A glutamate on one of the target's strands lay against both CDR1 and CDR3 of the starting nanobody, within a site made of neighbouring strands and an acidic, proline-containing loop. The target was beta-hydroxyacyl-ACP dehydratase from Planctomycetota. Every structure and binding outcome here came from computation, and none was measured.

Target: MRLELEIVHLDPDAGRVAATHAVRSQDAYLADHFSGFPILPGVLMLEAMVEAARRLLAQRDPSLGRHVLGRARAIKYGAMVRPGRSLEVEVALHAEPEPGVFEFRGVGTVAEPGEPEPRTAVSGRFTLRPIRQDRG

Starting nanobody: EVQLVESGGGLVQTGDSLRLSCAASGSTLLNQSQAWFRQAPGKQRELVARVMLPGKTYYADFAKVRFTISRDTAKQTVYLQMSSLRPEDTAVYYCAVDWLGDHYWGQGTQVTVSS

The two are predicted to dock like this:
């Protein structure tokens, strides 16, 4: 079961993307390791930001080959995201430290009913790098 | 850089309505949360209303009945419809958005409600 990610907005010239993942009780990744505590795992929060970044790169430069997660740093997890909530992801292209390697900043949030501000569920920096296909 | 521009403020009488608008200039505004705050003379800035995706809203107690926040995603514009205005609503009203953990503020628009 793949993480379903809906693009909310994508601006390839500004290097920005916003996307959403609705957490449903029937999603396979919620197979319960903690009885009574089904939540979106932190690794999938990072994956949501990575997938949003991939879609941004594809729109920004369609000639680029496939990219995968390189390094992740300063990743912080916060609020839990439970069934019936959505992870709201914001990702910005920050730099190209090496040709073909792109660095991003990302934040994922969740809105809780009755609360004045959304809570941060994940934040951090990461790179996308090309898949190494020439081993020659 | 995102810049926010509020409009729609002014001098009105008790009981009047106003609609405030906040639009981004320059780049398309990508955000999950847009809000209105206000600051009366000598008081701290306070939240009036917030809209969050997917369409969740929050209102401060003083605003729940009389104010409505809404957003036009196609225009990247957020509105505050204010009804039954009272002198205690006199304040500078600020639009705010959050993006990647940073807060972006407009310059504010003055609302003055006379008795």
């Amino acid at each position: 079961m793949r993480l379903e990610l809906e693009i909310v907005h994508l601006d390839p010239d500004a290097g920005r993307v916003a996307a959403t993942h609705a957490v449903r009780s029937q999603d396979a990744y919620l197979a319960d390791h903690f009885s009574g505590f089904p939540i979106l795992p932190g690794v999938l929060m990072l994956e949501a930001m990575v997938e949003a970044a991939r879609r941004l790169l594809a729109q920004r430069d369609p000639s680029l080959g496939r990219h995968v997660l390189g390094r992740a740093r300063a990743i912080k997890y916060g609020a839990m995201v439970r069934p019936g909530r959505s992870l709201e992801v914001e990702v910005a292209l920050h730099a190209e430290p090496e040709p073909g390697v792109f660095e991003f900043r990302g934040v994922g949030t969740v809105a809780e009913p009755g609360e004045p501000e959304p809570r941060t569920a994940v934040s951090g920096r990461f790179t996308l790098r090309p898949i190494r296909q020439d081993r020659g | 850089e995102v810049q926010l521009v509020e409009s729609g403020g002014g001098l009105v009488q008790t009981g009047d309505s106003l609609r405030l608008s906040c639009a981004a200039s320059g780049s398309t505004l990508l955000n999950q949360s847009q809000a209105w705050f206000r600051q009366a003379p000598g008081k701290q800035r306070e939240l009036v209303a917030r809209v969050m995706l997917p369409g969740k809203t929050y209102y401060a107690d003083f605003a729940k009945v009389r104010f409505t926040i809404s957003r036009d995603t196609a225009k990247q514009t957020v509105y505050l419809q204010m009804s039954s205005l009272r002198p205690e609503d006199t304040a500078v009203y600020y639009c705010a958005v959050d993006w990647l953990g940073d807060h972006y503020w407009g310059q504010g628009t003055q609302v003055t409600v006379s008795s």

Numbering ran sequentially along each chain, with no antibody scheme. That glutamate was target E90. Binder CDR1 and CDR3 covered the strands, while CDR2 reached from them to the loop around target P116. All mutations were in the binder, each trial being made on and compared with the template, the best design up to that point.

Trial 1, L100I with G101K, scored far below the template. In CDR3, L100 had hydrogen-bonded through its backbone to target E90 and rested against E90, R105, G106 and V107, while G101 only grazed V107. The variant had no reliable pose. A branch close to the backbone, or a positive charge near target R105, might have fitted poorly.

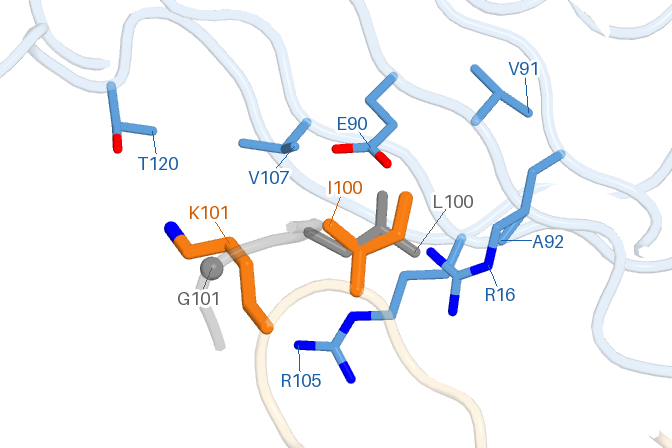
L100I and G101K near target E90, R105 and V107, with old side chains gray, new ones orange and target residues blue. Dashes in these pictures mark polar contacts in a single prediction; some don't hold up in repeat predictions, and the text doesn't count them.

In trial 2, L30F and Y58R were predicted to bind much more weakly. L30 in CDR1 had contacted target H9, R16 and V17, and Y58 in CDR2 had lain along target G114, E115 and P116. Arginine might seem suited to that acidic loop, but the pair could not be placed with confidence, and neither mutation could be singled out.

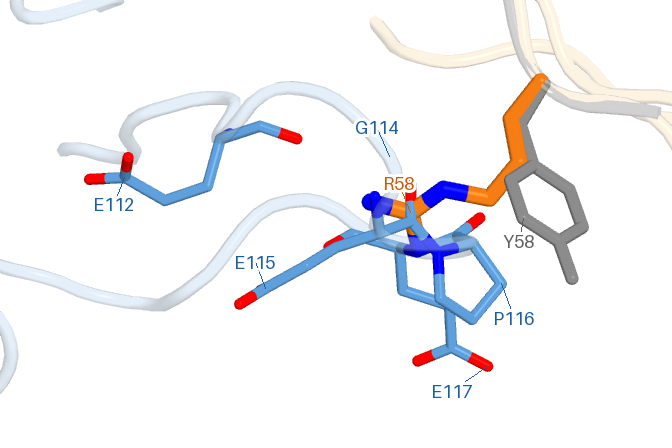
Y58R, laid onto the earlier design's pose, with target E112, G114, E115, P116 and E117.

Trial 3 combined Q32K with L100F and scored far lower. Q32 in CDR1 had touched target E88 and E90 and formed hydrogen bonds with V89 and E90. Both mutations thus altered residues holding E90, and no dependable pose emerged. The aromatic ring may have been too bulky for the leucine's place.

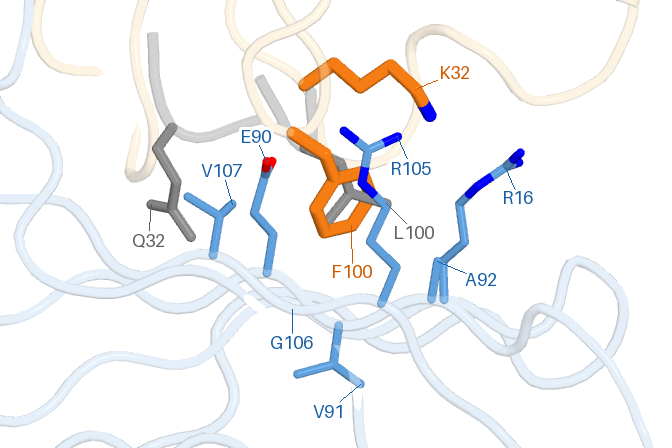
L100F and Q32K with target R16, E90, R105 and V107.

Y58I and D102S, in trial 4, also scored well below the template. The tyrosine's ring against the target loop gave way to a shorter, branched side chain, and CDR3 lost an aspartate that had brushed target R105. The pose was too uncertain to reveal new contacts.

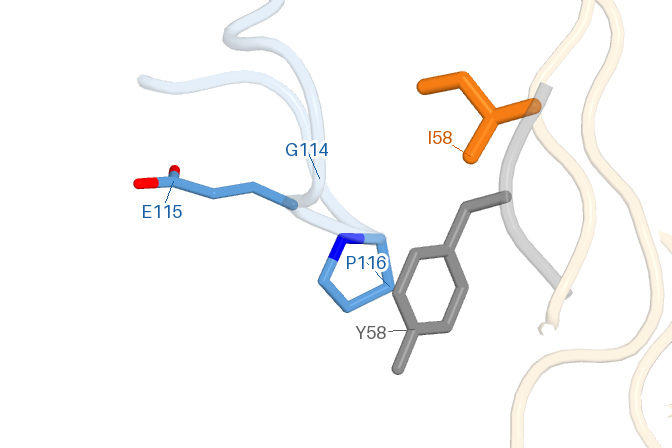
Y58I beside target G114, E115 and P116.

Trial 5, L30G, scored about level with the template. The leucine's contacts with target H9, R16 and V17 dwindled to a light touch on H9 and A18, and binder W99 lost target V91. The leucine therefore seemed dispensable, but the template stayed unchanged.

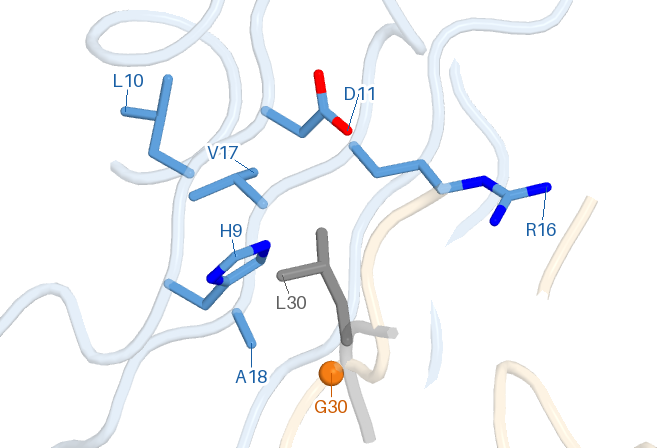
L30G near target H9, R16, V17 and A18.

With P54D, trial 6 was predicted to bind far more weakly. This CDR2 proline had only skimmed target E88, yet the aspartate left no credible pose. Repulsion between the two carboxylates was a plausible cause, as was losing proline's restraint on the loop.

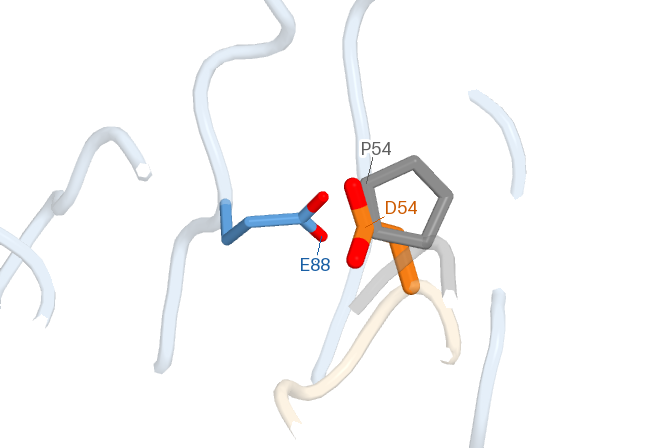
P54D next to target E88.

Trial 7 introduced D98S and scored above the template. At this CDR3 position, aspartate and serine alike made only marginal contact with target E90, so the contacts did not explain the gain. Removing a negative charge near the glutamate may have helped. D98S was carried forward.

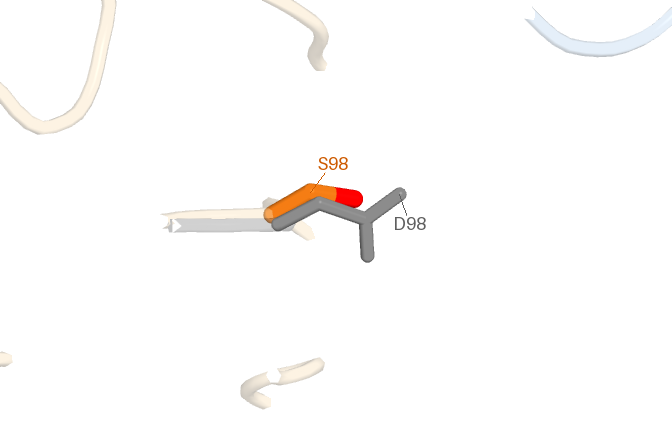
D98S, with no target residue close enough to be drawn.

Y58N, in trial 8, scored far below the new template. Where tyrosine had covered target G114, E115 and P116, asparagine scarcely reached E115. The binder shifted, and its R50 and L53 lost their packing against target E117 and E88, respectively. The ring appeared to steady CDR2 as a whole.

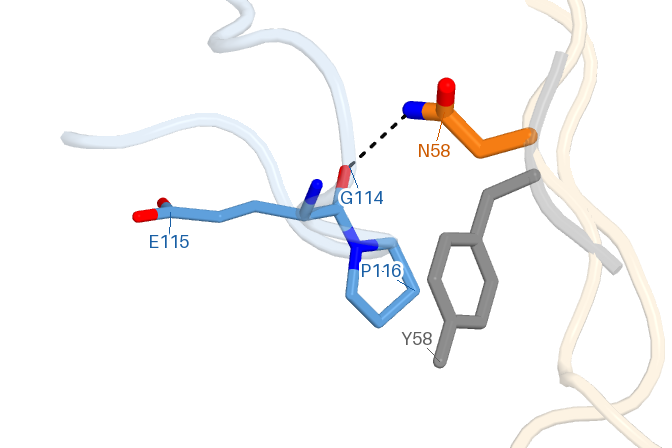
Y58N with target G114, E115 and P116.

Trial 9 paired N31R with M52S and was predicted to bind more weakly. N31 in CDR1 had sat against target V8 and A18, whereas arginine just grazed V8. M52 in CDR2 had contacted target A111, E117 and P118, whereas serine only brushed E88. In the shifted pose, binder R50 gained contacts with E115 and P118 but lost its salt bridge to E117, and Y58 left G114 and E115.

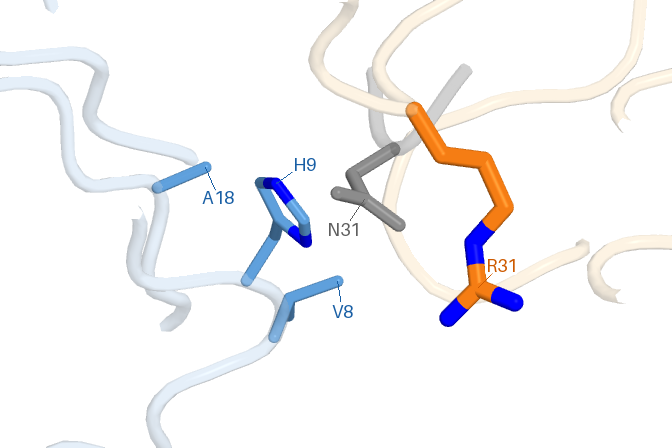
N31R near target V8, H9 and A18.

For trial 10, Q32L with G101L, the prediction was tighter binding. L32 gave up the glutamine's hydrogen bond to the target V89 backbone and its contact with E90, lying loosely near V8, H9 and A18. L101 settled against target V107, a nonpolar match that glycine could hardly offer. Binder N31 gained a hydrogen bond to the V8 backbone, Y104 gained one to R16, and W99 reached V17. Both mutations entered the template, their separate shares unknown.

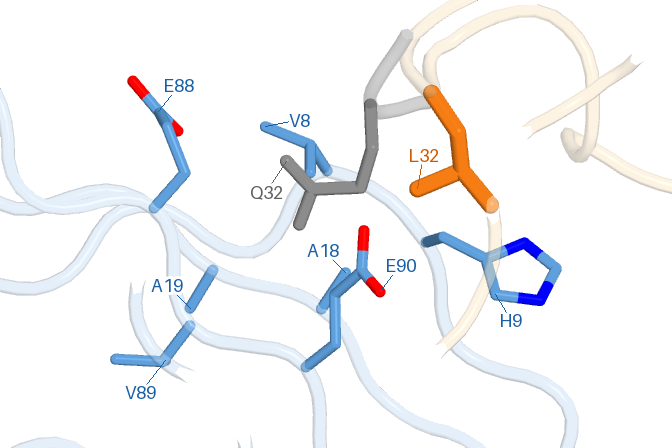
Q32L among target V8, H9, A18, V89 and E90.

Trial 11 applied Y58N to this template and scored far below it. The asparagine hydrogen-bonded to the target E115 backbone, and binder D102 formed a salt bridge with target R105. However, the pose moved, separating binder N31 from V8 and L53 from E88. The new polar contacts apparently could not replace the ring's broad surface.

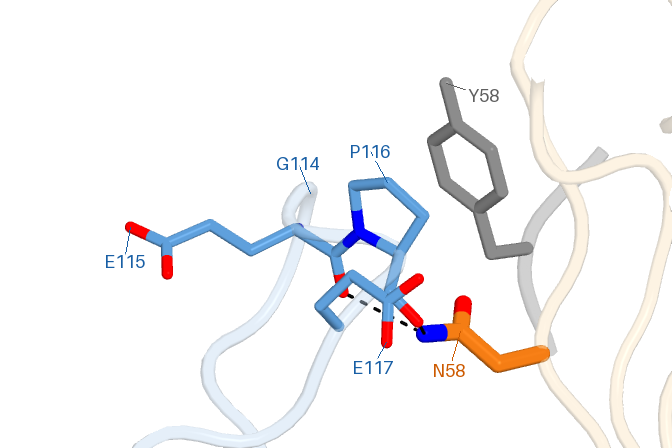
Y58N beside target G114, E115, P116 and E117.

N31R and M52S, together in trial 12, were predicted to bind much more weakly. R31 leaned on target H9 but lacked the asparagine's hydrogen bond and packing at V8, and S52 found no lasting partner. Binder P54 gained target E88, while the Y58–G114, W99–V17 and Y104–R16 contacts disappeared. The cost could have come from either mutation.

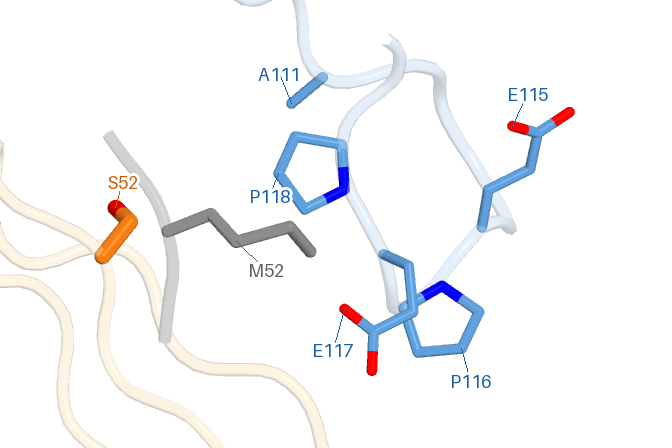
M52S near target A111, E117 and P118.

Trial 13, Y58N with W99F, scored far under the template. N58 traded the ring's packing for hydrogen bonds to the backbone of target E115 and P116. In CDR3, F99 kept target R16 and E90 and added A92, but gave up the tryptophan's H9, V17 and V91. Binder R50 and Y104 lost hydrogen bonds, and L53 again left E88. Y58N alone had been very costly, so little could be concluded about W99F.

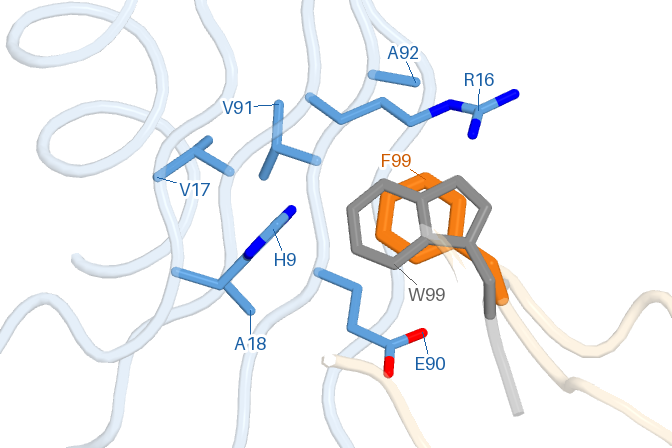
W99F with target R16, E90, V91 and A92.

In trial 14, M52S and P54A scored much the same as the template. The binder shifted as position 52 left the target loop, and both the S52 side chain and the A54 backbone hydrogen-bonded to target E88. Binder R50 spread onto P116 and P118 and L53 onto A18, while T28 lost its hydrogen bond to H9 and Y58 left G114 and E115. Proline was evidently not essential here, which favored charge as the explanation for P54D. The pair was not kept.

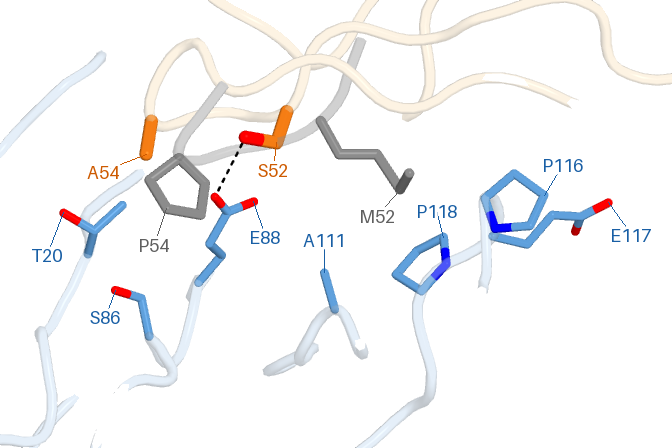
M52S and P54A with target E88, A111, E117 and P118.

Trial 15 joined M52S to W99F and was predicted to bind more tightly. S52 abandoned the methionine's loop contacts and lightly touched target E88. F99 released target H9 and V17, held R16, E90 and V91, and added A92. In CDR1, the T28 and L30 backbones gained hydrogen bonds to R16 and H9, respectively, though an earlier T28–H9 bond was lost. Framework L47 reached E117, and Y58 left G114 and E115 to rest on A111 and P116. The smaller ring may have made room for CDR1, but neither mutation was tested alone. Both were carried forward.

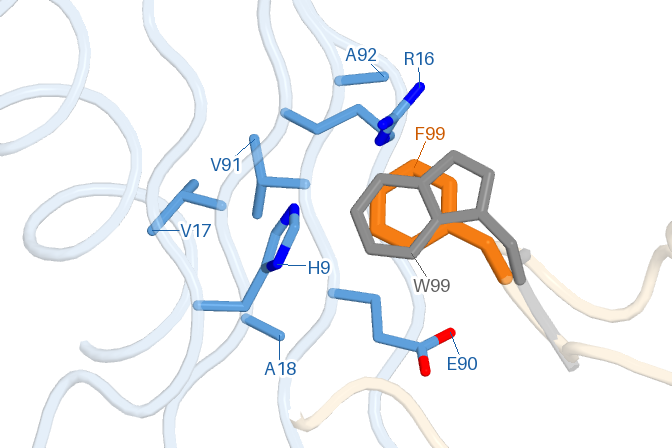
W99F among target H9, R16, V17, E90, V91 and A92.

N31R with Y58N, in trial 16, scored far below that template. Arginine exchanged the hold on target V8 for a faint contact with H9, and N58 exchanged packing on A111 and P116 for a hydrogen bond to the E115 backbone. The recent gains at binder T28, L30 and L47 all vanished.

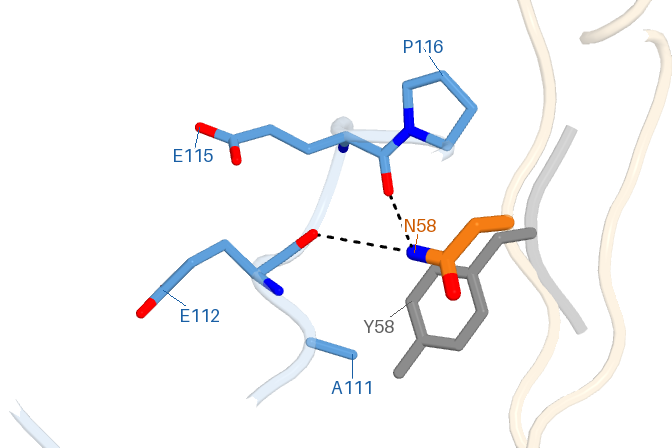
Y58N near target A111, E112, E115 and P116.

The best design came from trial 15 and carried Q32L, M52S, D98S, W99F and G101L. It had a confidently modelled interface and was predicted to bind far more tightly than the starting nanobody.

Final nanobody: EVQLVESGGGLVQTGDSLRLSCAASGSTLLNLSQAWFRQAPGKQRELVARVSLPGKTYYADFAKVRFTISRDTAKQTVYLQMSSLRPEDTAVYYCAVSFLLDHYWGQGTQVTVSS

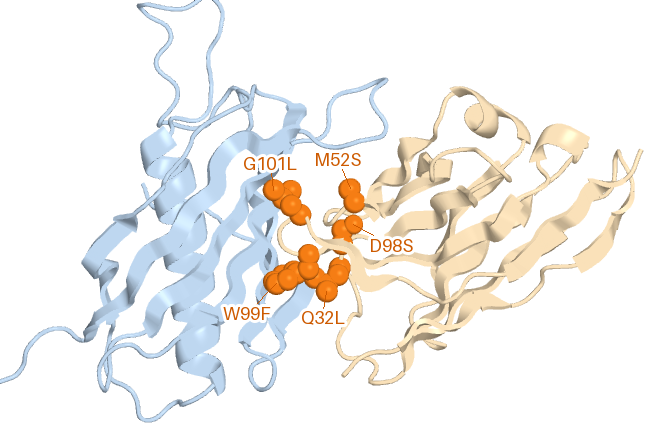
The whole final complex, with the target pale blue, the binder pale orange and side chains that differ from the start as orange spheres.

On the strands, the predictions favored a nonpolar CDR3: an aromatic ring at binder 99 over target R16 and E90 to A92, leucine at 100 with its backbone bonded to E90, and leucine at 101 against V107. CDR1 contributed largely through hydrogen bonds involving backbone at target V8, H9 and R16. The best design kept asparagine at 31 and had leucine at 32, while the side chain at 30 seemed to matter little.

In CDR2, the predictions favored tyrosine at 58 against target P116, supported by R50 and framework L47, with L53 and P54 beside target E88 and room for a small serine at 52. They disfavored asparagine at 58 and aspartate at 54 or 98, near the target's glutamates. Arginine at 31 and replacements for L100 also accompanied weaker predicted binding, although these were only ever tested alongside other mutations.